Binder design against copper resistance protein C

The target was copper resistance protein C, with the sequence: HPKLVVSSPVDNATVSAPATINLSFTEKLLPSLSGAELTMTKMPGMEMPPMKVAAKAAPSADGKSLIVTPDKPLSTGTYRLHWRVVSNDTHPVKGSISFSVK

The starting minibinder was: DDDDDFFFGFLSEEEEARYFRRFFREARNFSPEFMEYLFRIVFSQMDPEGLAKFMYYFMRFMQ

Modelled complex:
């Protein structure tokens, strides 16, 4: 089963608006069956319903990472990236990371 | 498998409606300036489906 090795931003980090969100896994992924969805969960001063942010996910060159690129620069707030990945063992693995943009 | 797919589908329509109902109940107390800021963020960052859902629930629950 693929496992998340590292993410950028790291889970629960507070960072300047990242241009990309990178998820690195232990195994090559099947790109057609793997992906991620970005949601905004907080704005300054309020909790929000999870709201889907426009972003694109693509595999890295070595096939072991998902690279998520928001369509527009992320504003200040808290986000959650939900991911689902499938490797050659065909068993889907899900997870999420959260980060805040200052 | 493309950017338009609902890859995870992590909320049911009923769960989604409950979150938005609660959110817009609190939003009745927001200042006009804060409402403008909220809409600016929503219009700038949400994908078309997310924006459509936000506006749908705004019309249903802010009345």
């Amino acid at each position: 089963h693929p496992k998340l090795v590292v993410s950028s931003p790291v889970d629960n980090a507070t960072v300047s608006a990242p241009a990309t969100i990178n998820l690195s896994f232990t195994e090559k992924l099947l790109p057609s069956l793997s992906g991620a969805e970005l949601t905004m969960t907080k704005m300054p001063g309020m909790e929000m319903p999870p709201m889907k942010v426009a972003a694109k996910a693509a595999p890295s060159a070595d096939g072991k990472s998902l690279i998520v690129t928001p369509d527009k620069p992320l504003s200040t707030g808290t986000y959650r990236l939900h991911w689902r990945v499938v490797s050659n063992d065909t068993h889907p693995v899900k997870g999420s990371i959260s980060f805040s943009v200052k | 498998d493309d950017d338009d797919d609902f890859f995870f589908g992590f909320l049911s329509e009923e769960e989604e409606a409950r979150y938005f109902r609660r959110f817009f109940r609190e939003a009745r107390n927001f200042s006009p300036e804060f409402m403008e800021y909220l809409f600016r963020i929503v219009f700038s960052q949400m994908d078309p489906e997310g924006l459509a859902k936000f506006m749908y629930y705004f019309m249903r629950f802010m009345q």

All structures and binding outcomes described here were computed, not measured.

Trial 1 changed F to Y at position 7, and the binder was predicted to perform like the parent sequence. In the binder's N-terminal loop, F7 had only grazed target R84, and the tyrosine could not be placed reliably.

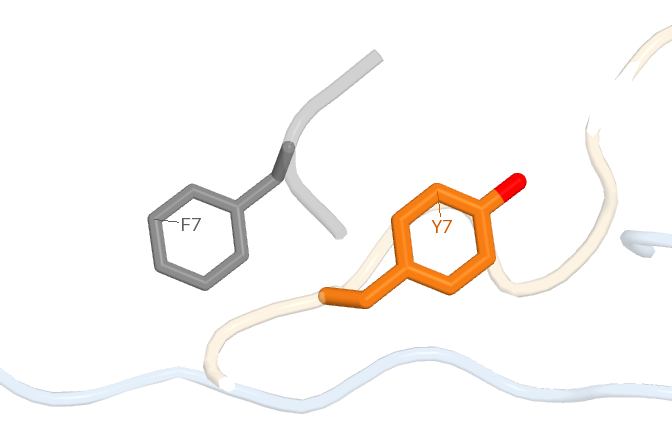
F to Y at position 7, with the old binder overlaid on the new pose, the old side chain gray, the new one orange and no target residue (blue in other close-ups) within range. The close-ups each come from a single predicted structure, whose polar contacts are dashed; the description keeps to bonds found in a majority of the models.

Trial 2 combined Y to A at position 19 with Q to L at position 45, and the predicted grip on the target tightened. In helix 1, Y19 had rested on target P49 and P50, which alanine scarcely reached. In helix 2, L45 kept the backbone hydrogen bond to target A54 but gave up glutamine's bonds to target S75 and Y79. A nonpolar side chain may have suited this largely hydrophobic patch, although the trial could not separate the mutations. Both were carried forward.

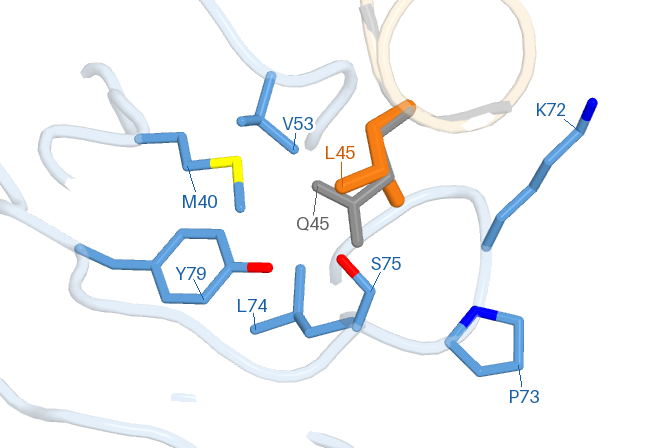
Q to L at position 45, near target V53, K72, S75 and Y79.

Trial 3 retried F to Y at position 7, which was modelled to bind as well as the new parent sequence. Here F7 had lain against target A36, E37, H82 and W83, whereas tyrosine only brushed E37. New contacts from neighbouring loop residues may have compensated.

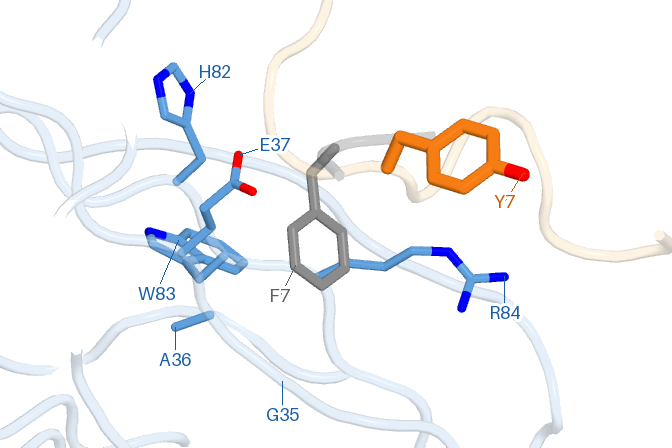
F to Y at position 7, near target A36, E37, H82 and W83.

Trial 4 put F to M at position 20 against the parent sequence, and the computed outcome was flat. This helix 1 residue kept its contact with target P49 but lost target M51, suggesting some tolerance for a more flexible hydrophobic side chain.

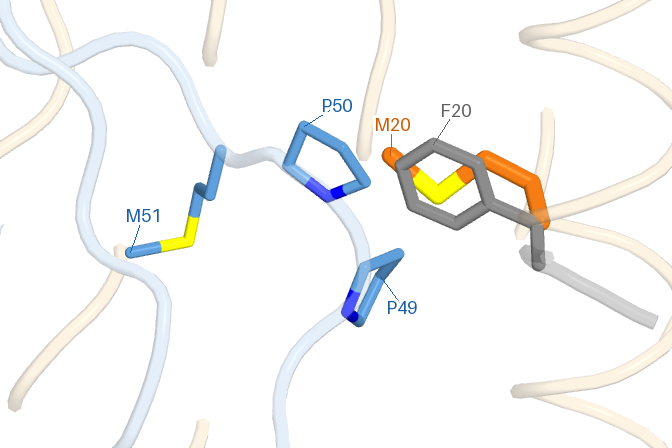
F to M at position 20, beside target P49, P50 and M51.

In trial 5, the binder bearing F to L at position 23 was predicted to match the parent sequence. From helix 1, F23 had covered target M46, M48 and P49. Leucine still reached M46 and P49, which was apparently enough. None of the mutations from trials 3 to 5 was kept.

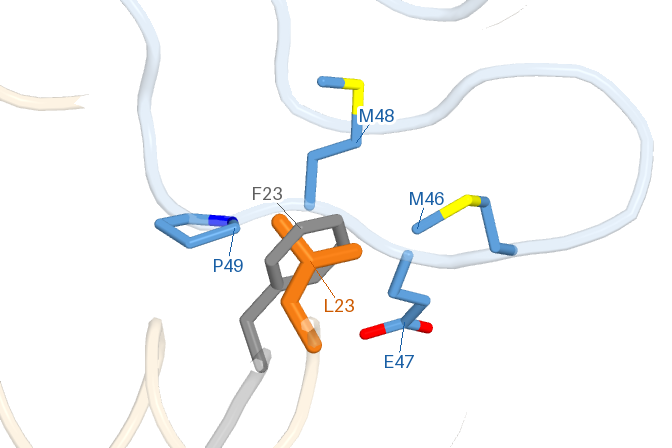
F to L at position 23, beside target M46, M48 and P49.

Trial 6 changed G to S at position 50, and the modelled grip tightened greatly. In helix 3, glycine had hardly met target K52. Serine nestled against target M51 and hydrogen-bonded to the K52 backbone, so the gain plausibly came from filling a small gap while satisfying a backbone polar group. S50 joined the parent sequence.

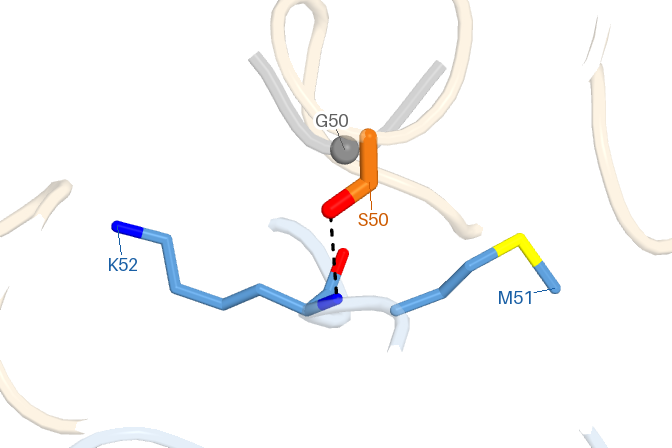
G to S at position 50, beside target M51 and K52.

Trial 7 returned to F to Y at position 7, and predicted binding equalled that of the updated parent sequence. A backbone hydrogen bond to target E37 gave way to packing against target R84, while binder F6 switched partners. F7 stayed.

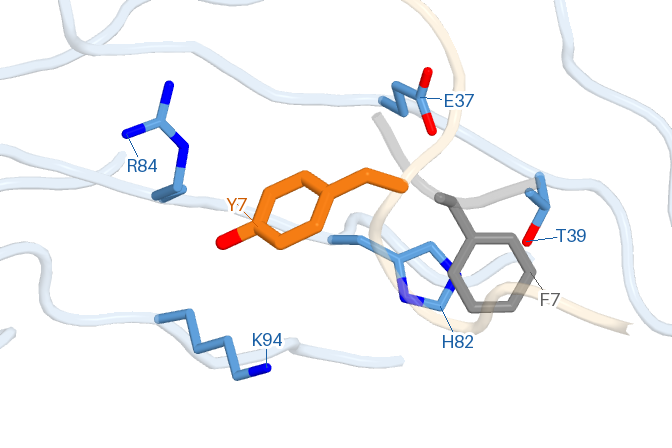
F to Y at position 7, near target E37, H82 and R84.

Trial 8 paired F to D at position 8 with L to Q at position 45, and the computed outcome was negative for binding. Loop residue F8 had contacted target T39, P50, M51 and K52, whereas aspartate merely skimmed target K94. Q45 regained its hydrogen bonds to target S75 and Y79 but lost leucine's contact with target K72. Reduced hydrophobic packing at either position could have been responsible, and both mutations were dropped.

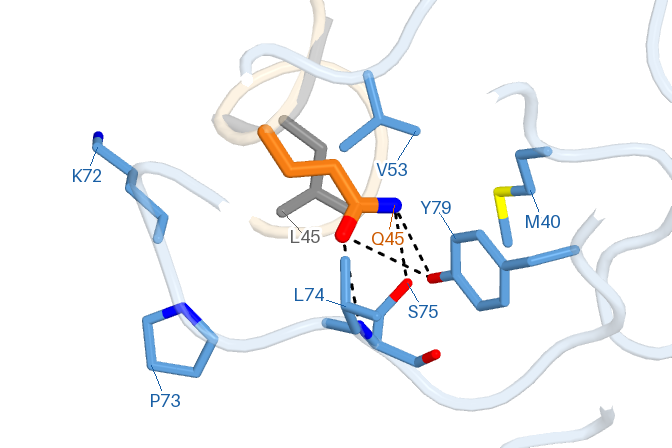
L to Q at position 45, near target V53, K72, S75 and Y79.

In trial 9, the binder bearing L to Y at position 38 was predicted to underperform the parent sequence. In helix 2, L38 had sat against target M43 and M46. Tyrosine met target M43 and M48 instead, while binder F34 lost target M46 and binder F20 lost target M51. The larger ring probably disturbed the fit around these methionines, and L38 was retained.

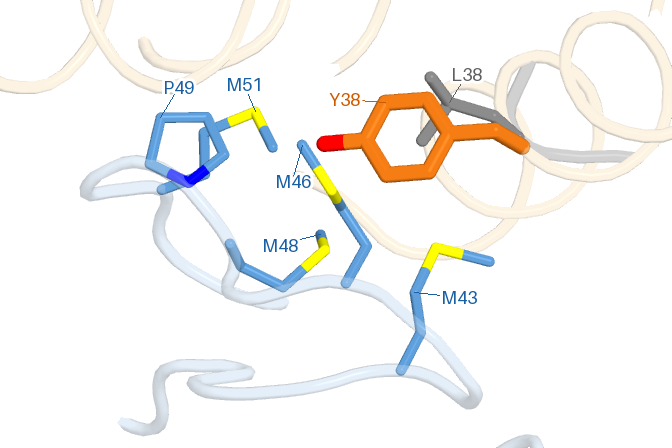
L to Y at position 38, among target M43, M46, M48 and M51.

Trial 10 combined D to K at position 3 with F to Y at position 8, and the predicted grip neither tightened nor loosened. Position 3 had no stable partner with either charge. Y8 still lay against target T39 and P50, exchanging the M51 and K52 contacts for a backbone hydrogen bond to target E37. Neither mutation was kept.

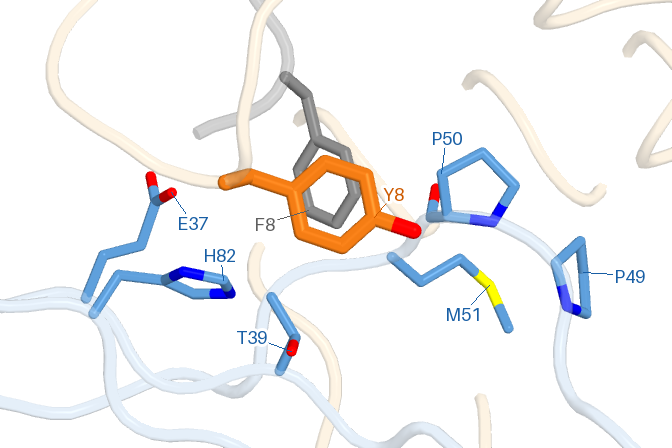
F to Y at position 8, with the old binder overlaid on the new pose, near target E37, T39 and P50.

Trial 11 changed D to S at position 3, which was expected to bind as well as the parent sequence. Neither side chain engaged the target consistently, so the charge here seemed unimportant. D3 remained.

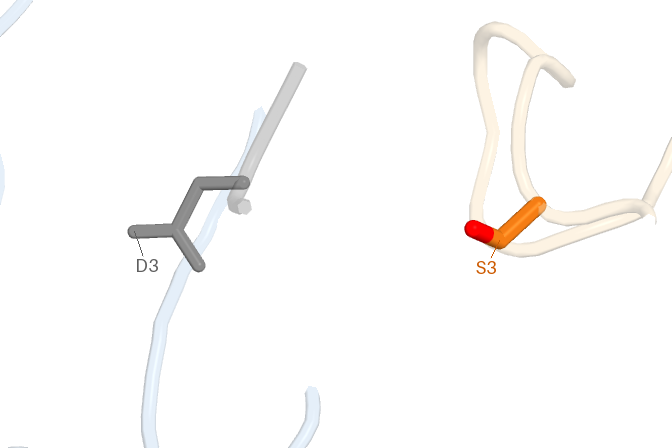
D to S at position 3, with the old binder overlaid on the new pose and no target residue within range.

Trial 12 tested L to Q at position 45 alone, and the computed outcome was slightly negative. Glutamine again hydrogen-bonded to target S75 and Y79 and left target K72, while binder F20, Y37 and I41 lost target M51, M43 and M40, respectively. The polar bonds apparently did not quite repay the lost packing and the cost of shedding water. L45 stayed.

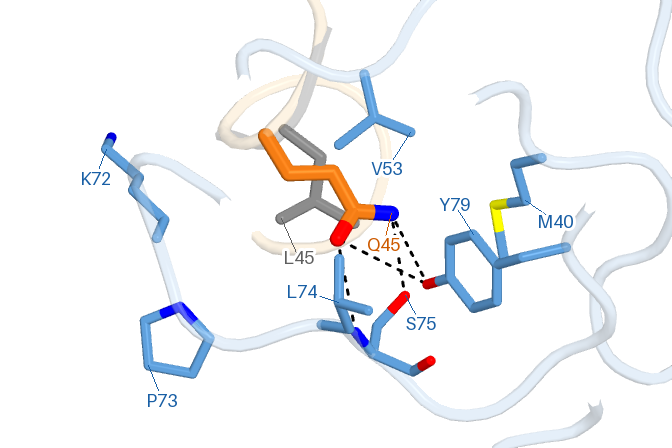
L to Q at position 45, near target M40, K72, S75 and Y79.

In trial 13, the binder bearing F to N at position 6 was predicted to perform like the parent sequence. Loop residue F6 had leaned on target E37, H82, W83 and R84, while asparagine found no lasting partner. Binder F7 and F8 took up new contacts, perhaps offsetting the loss. The mutation was not adopted.

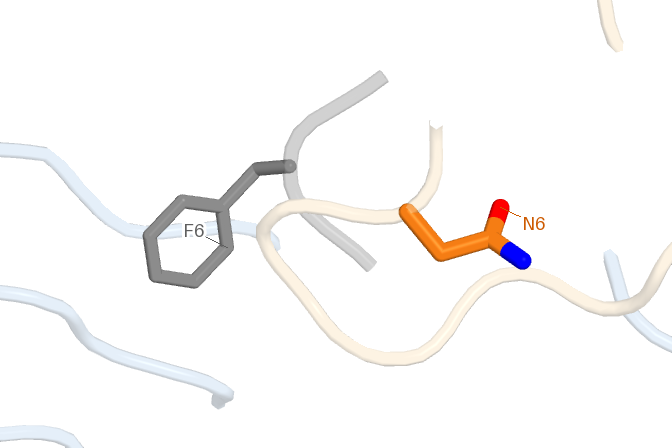
F to N at position 6, with the old binder overlaid on the new pose and no target residue within range.

Trial 14 changed F to I at position 6, and the modelled grip tightened slightly. Of phenylalanine's partners, isoleucine retained only target R84, so the contacts did not explain the gain. I6 was carried forward.

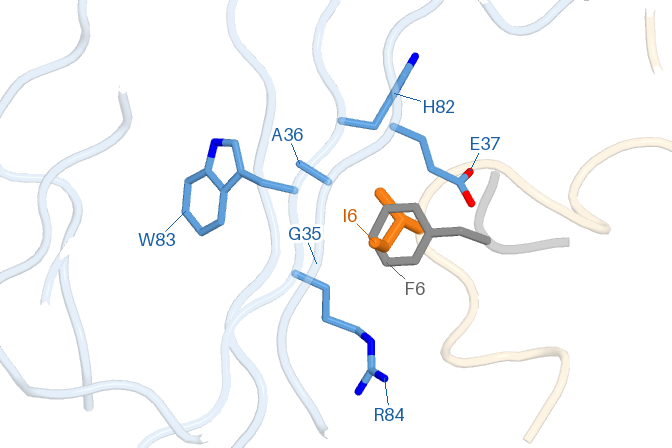
F to I at position 6, near target E37, H82, W83 and R84.

Trial 15 changed F to Y at position 34, and predicted binding was level with the parent sequence. The helix 2 ring stayed on target M46 and gained a hydrogen bond to the backbone of target P44. That bond may simply have replaced one to water, and F34 was retained.

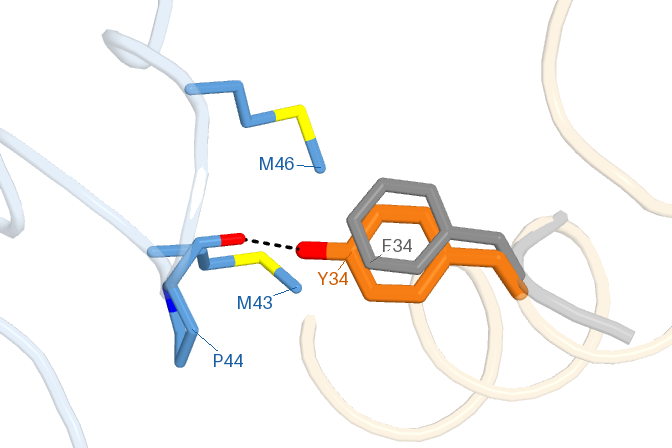
F to Y at position 34, beside target M43, P44 and M46.

Trial 16 put D to S at position 5 against the parent sequence, and the computed outcome was positive for binding. Aspartate had made no persistent contact from the N-terminal loop, whereas serine hydrogen-bonded to target E37. Offering a neutral donor to that carboxylate in place of a like charge probably helped. S5 joined the parent sequence.

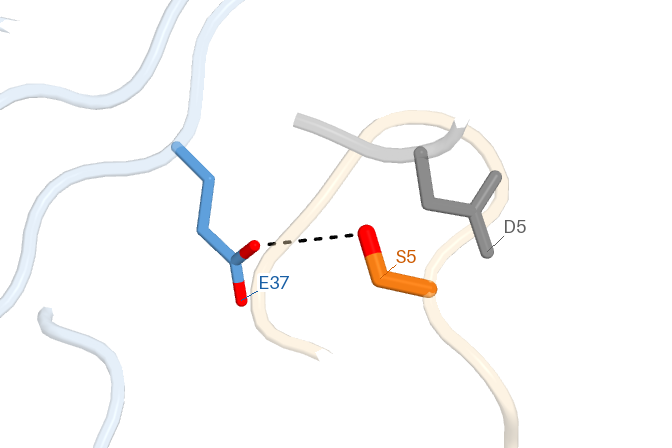
D to S at position 5, beside target E37.

In trial 17, the binder bearing F to I at position 7 was predicted to match the parent sequence. F7 had no settled contact in this background. Isoleucine reached target H82, but packing along binder helix 2 showed both gains and losses, and the mutation was not kept.

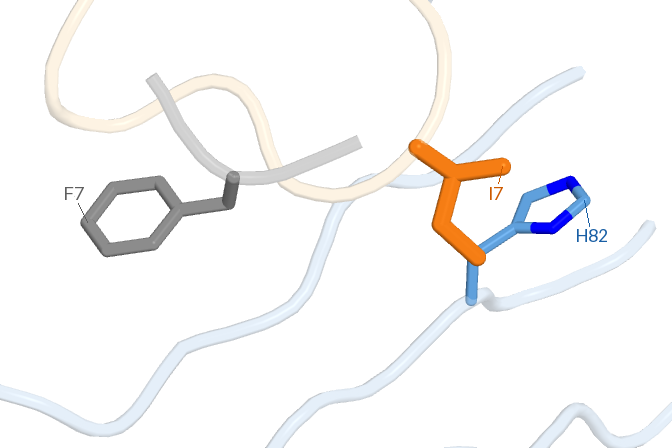
F to I at position 7, with the old binder overlaid on the new pose, beside target H82.

The best design overall came from trial 16: DDDDSIFFGFLSEEEEARAFRRFFREARNFSPEFMEYLFRIVFSLMDPESLAKFMYYFMRFMQ

It carried D to S at position 5, F to I at position 6, Y to A at position 19, Q to L at position 45 and G to S at position 50. It was predicted to bind far better than the starting design, with moderate confidence in the modelled interface.

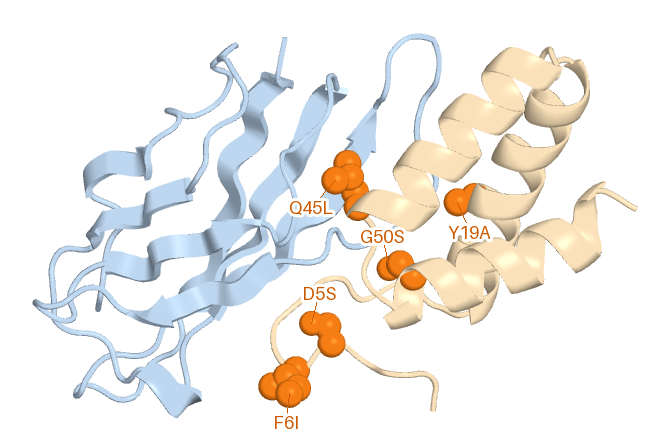
The final complex, with the target pale blue, the binder pale orange and the side chains that differ from the start as orange spheres.

The predictions favored a hydrophobic binder face against the target's methionine- and proline-rich stretch from M40 to M51. Binder L11, F20, F23, F30, F34, Y37, L38, I41, V42, M46 and F54 supplied most of that face, with methionine tolerated at 20, leucine at 23 and tyrosine at 34. Alanine sufficed at 19, though it was never tested alone. Alongside, binder L45 and D47 paired with the backbone of target A54 and K52, respectively, and binder D47 and E49 formed salt bridges with target K52.

The clearest predicted gains from single mutations came from small hydrogen-bonding side chains: serine at 50 against the target K52 backbone and, less strongly, serine at 5 against target E37. The models also slightly preferred leucine to glutamine at 45 and isoleucine to phenylalanine at 6, and were indifferent to the changes tried at 3 and 7. They argued against bulky tyrosine at 38, an acidic residue at 5 and possibly aspartate at 8, which was tested only in combination. Added hydrogen bonds did not by themselves ensure better predicted binding, and appeared to be a poor exchange for packing on the target's methionines.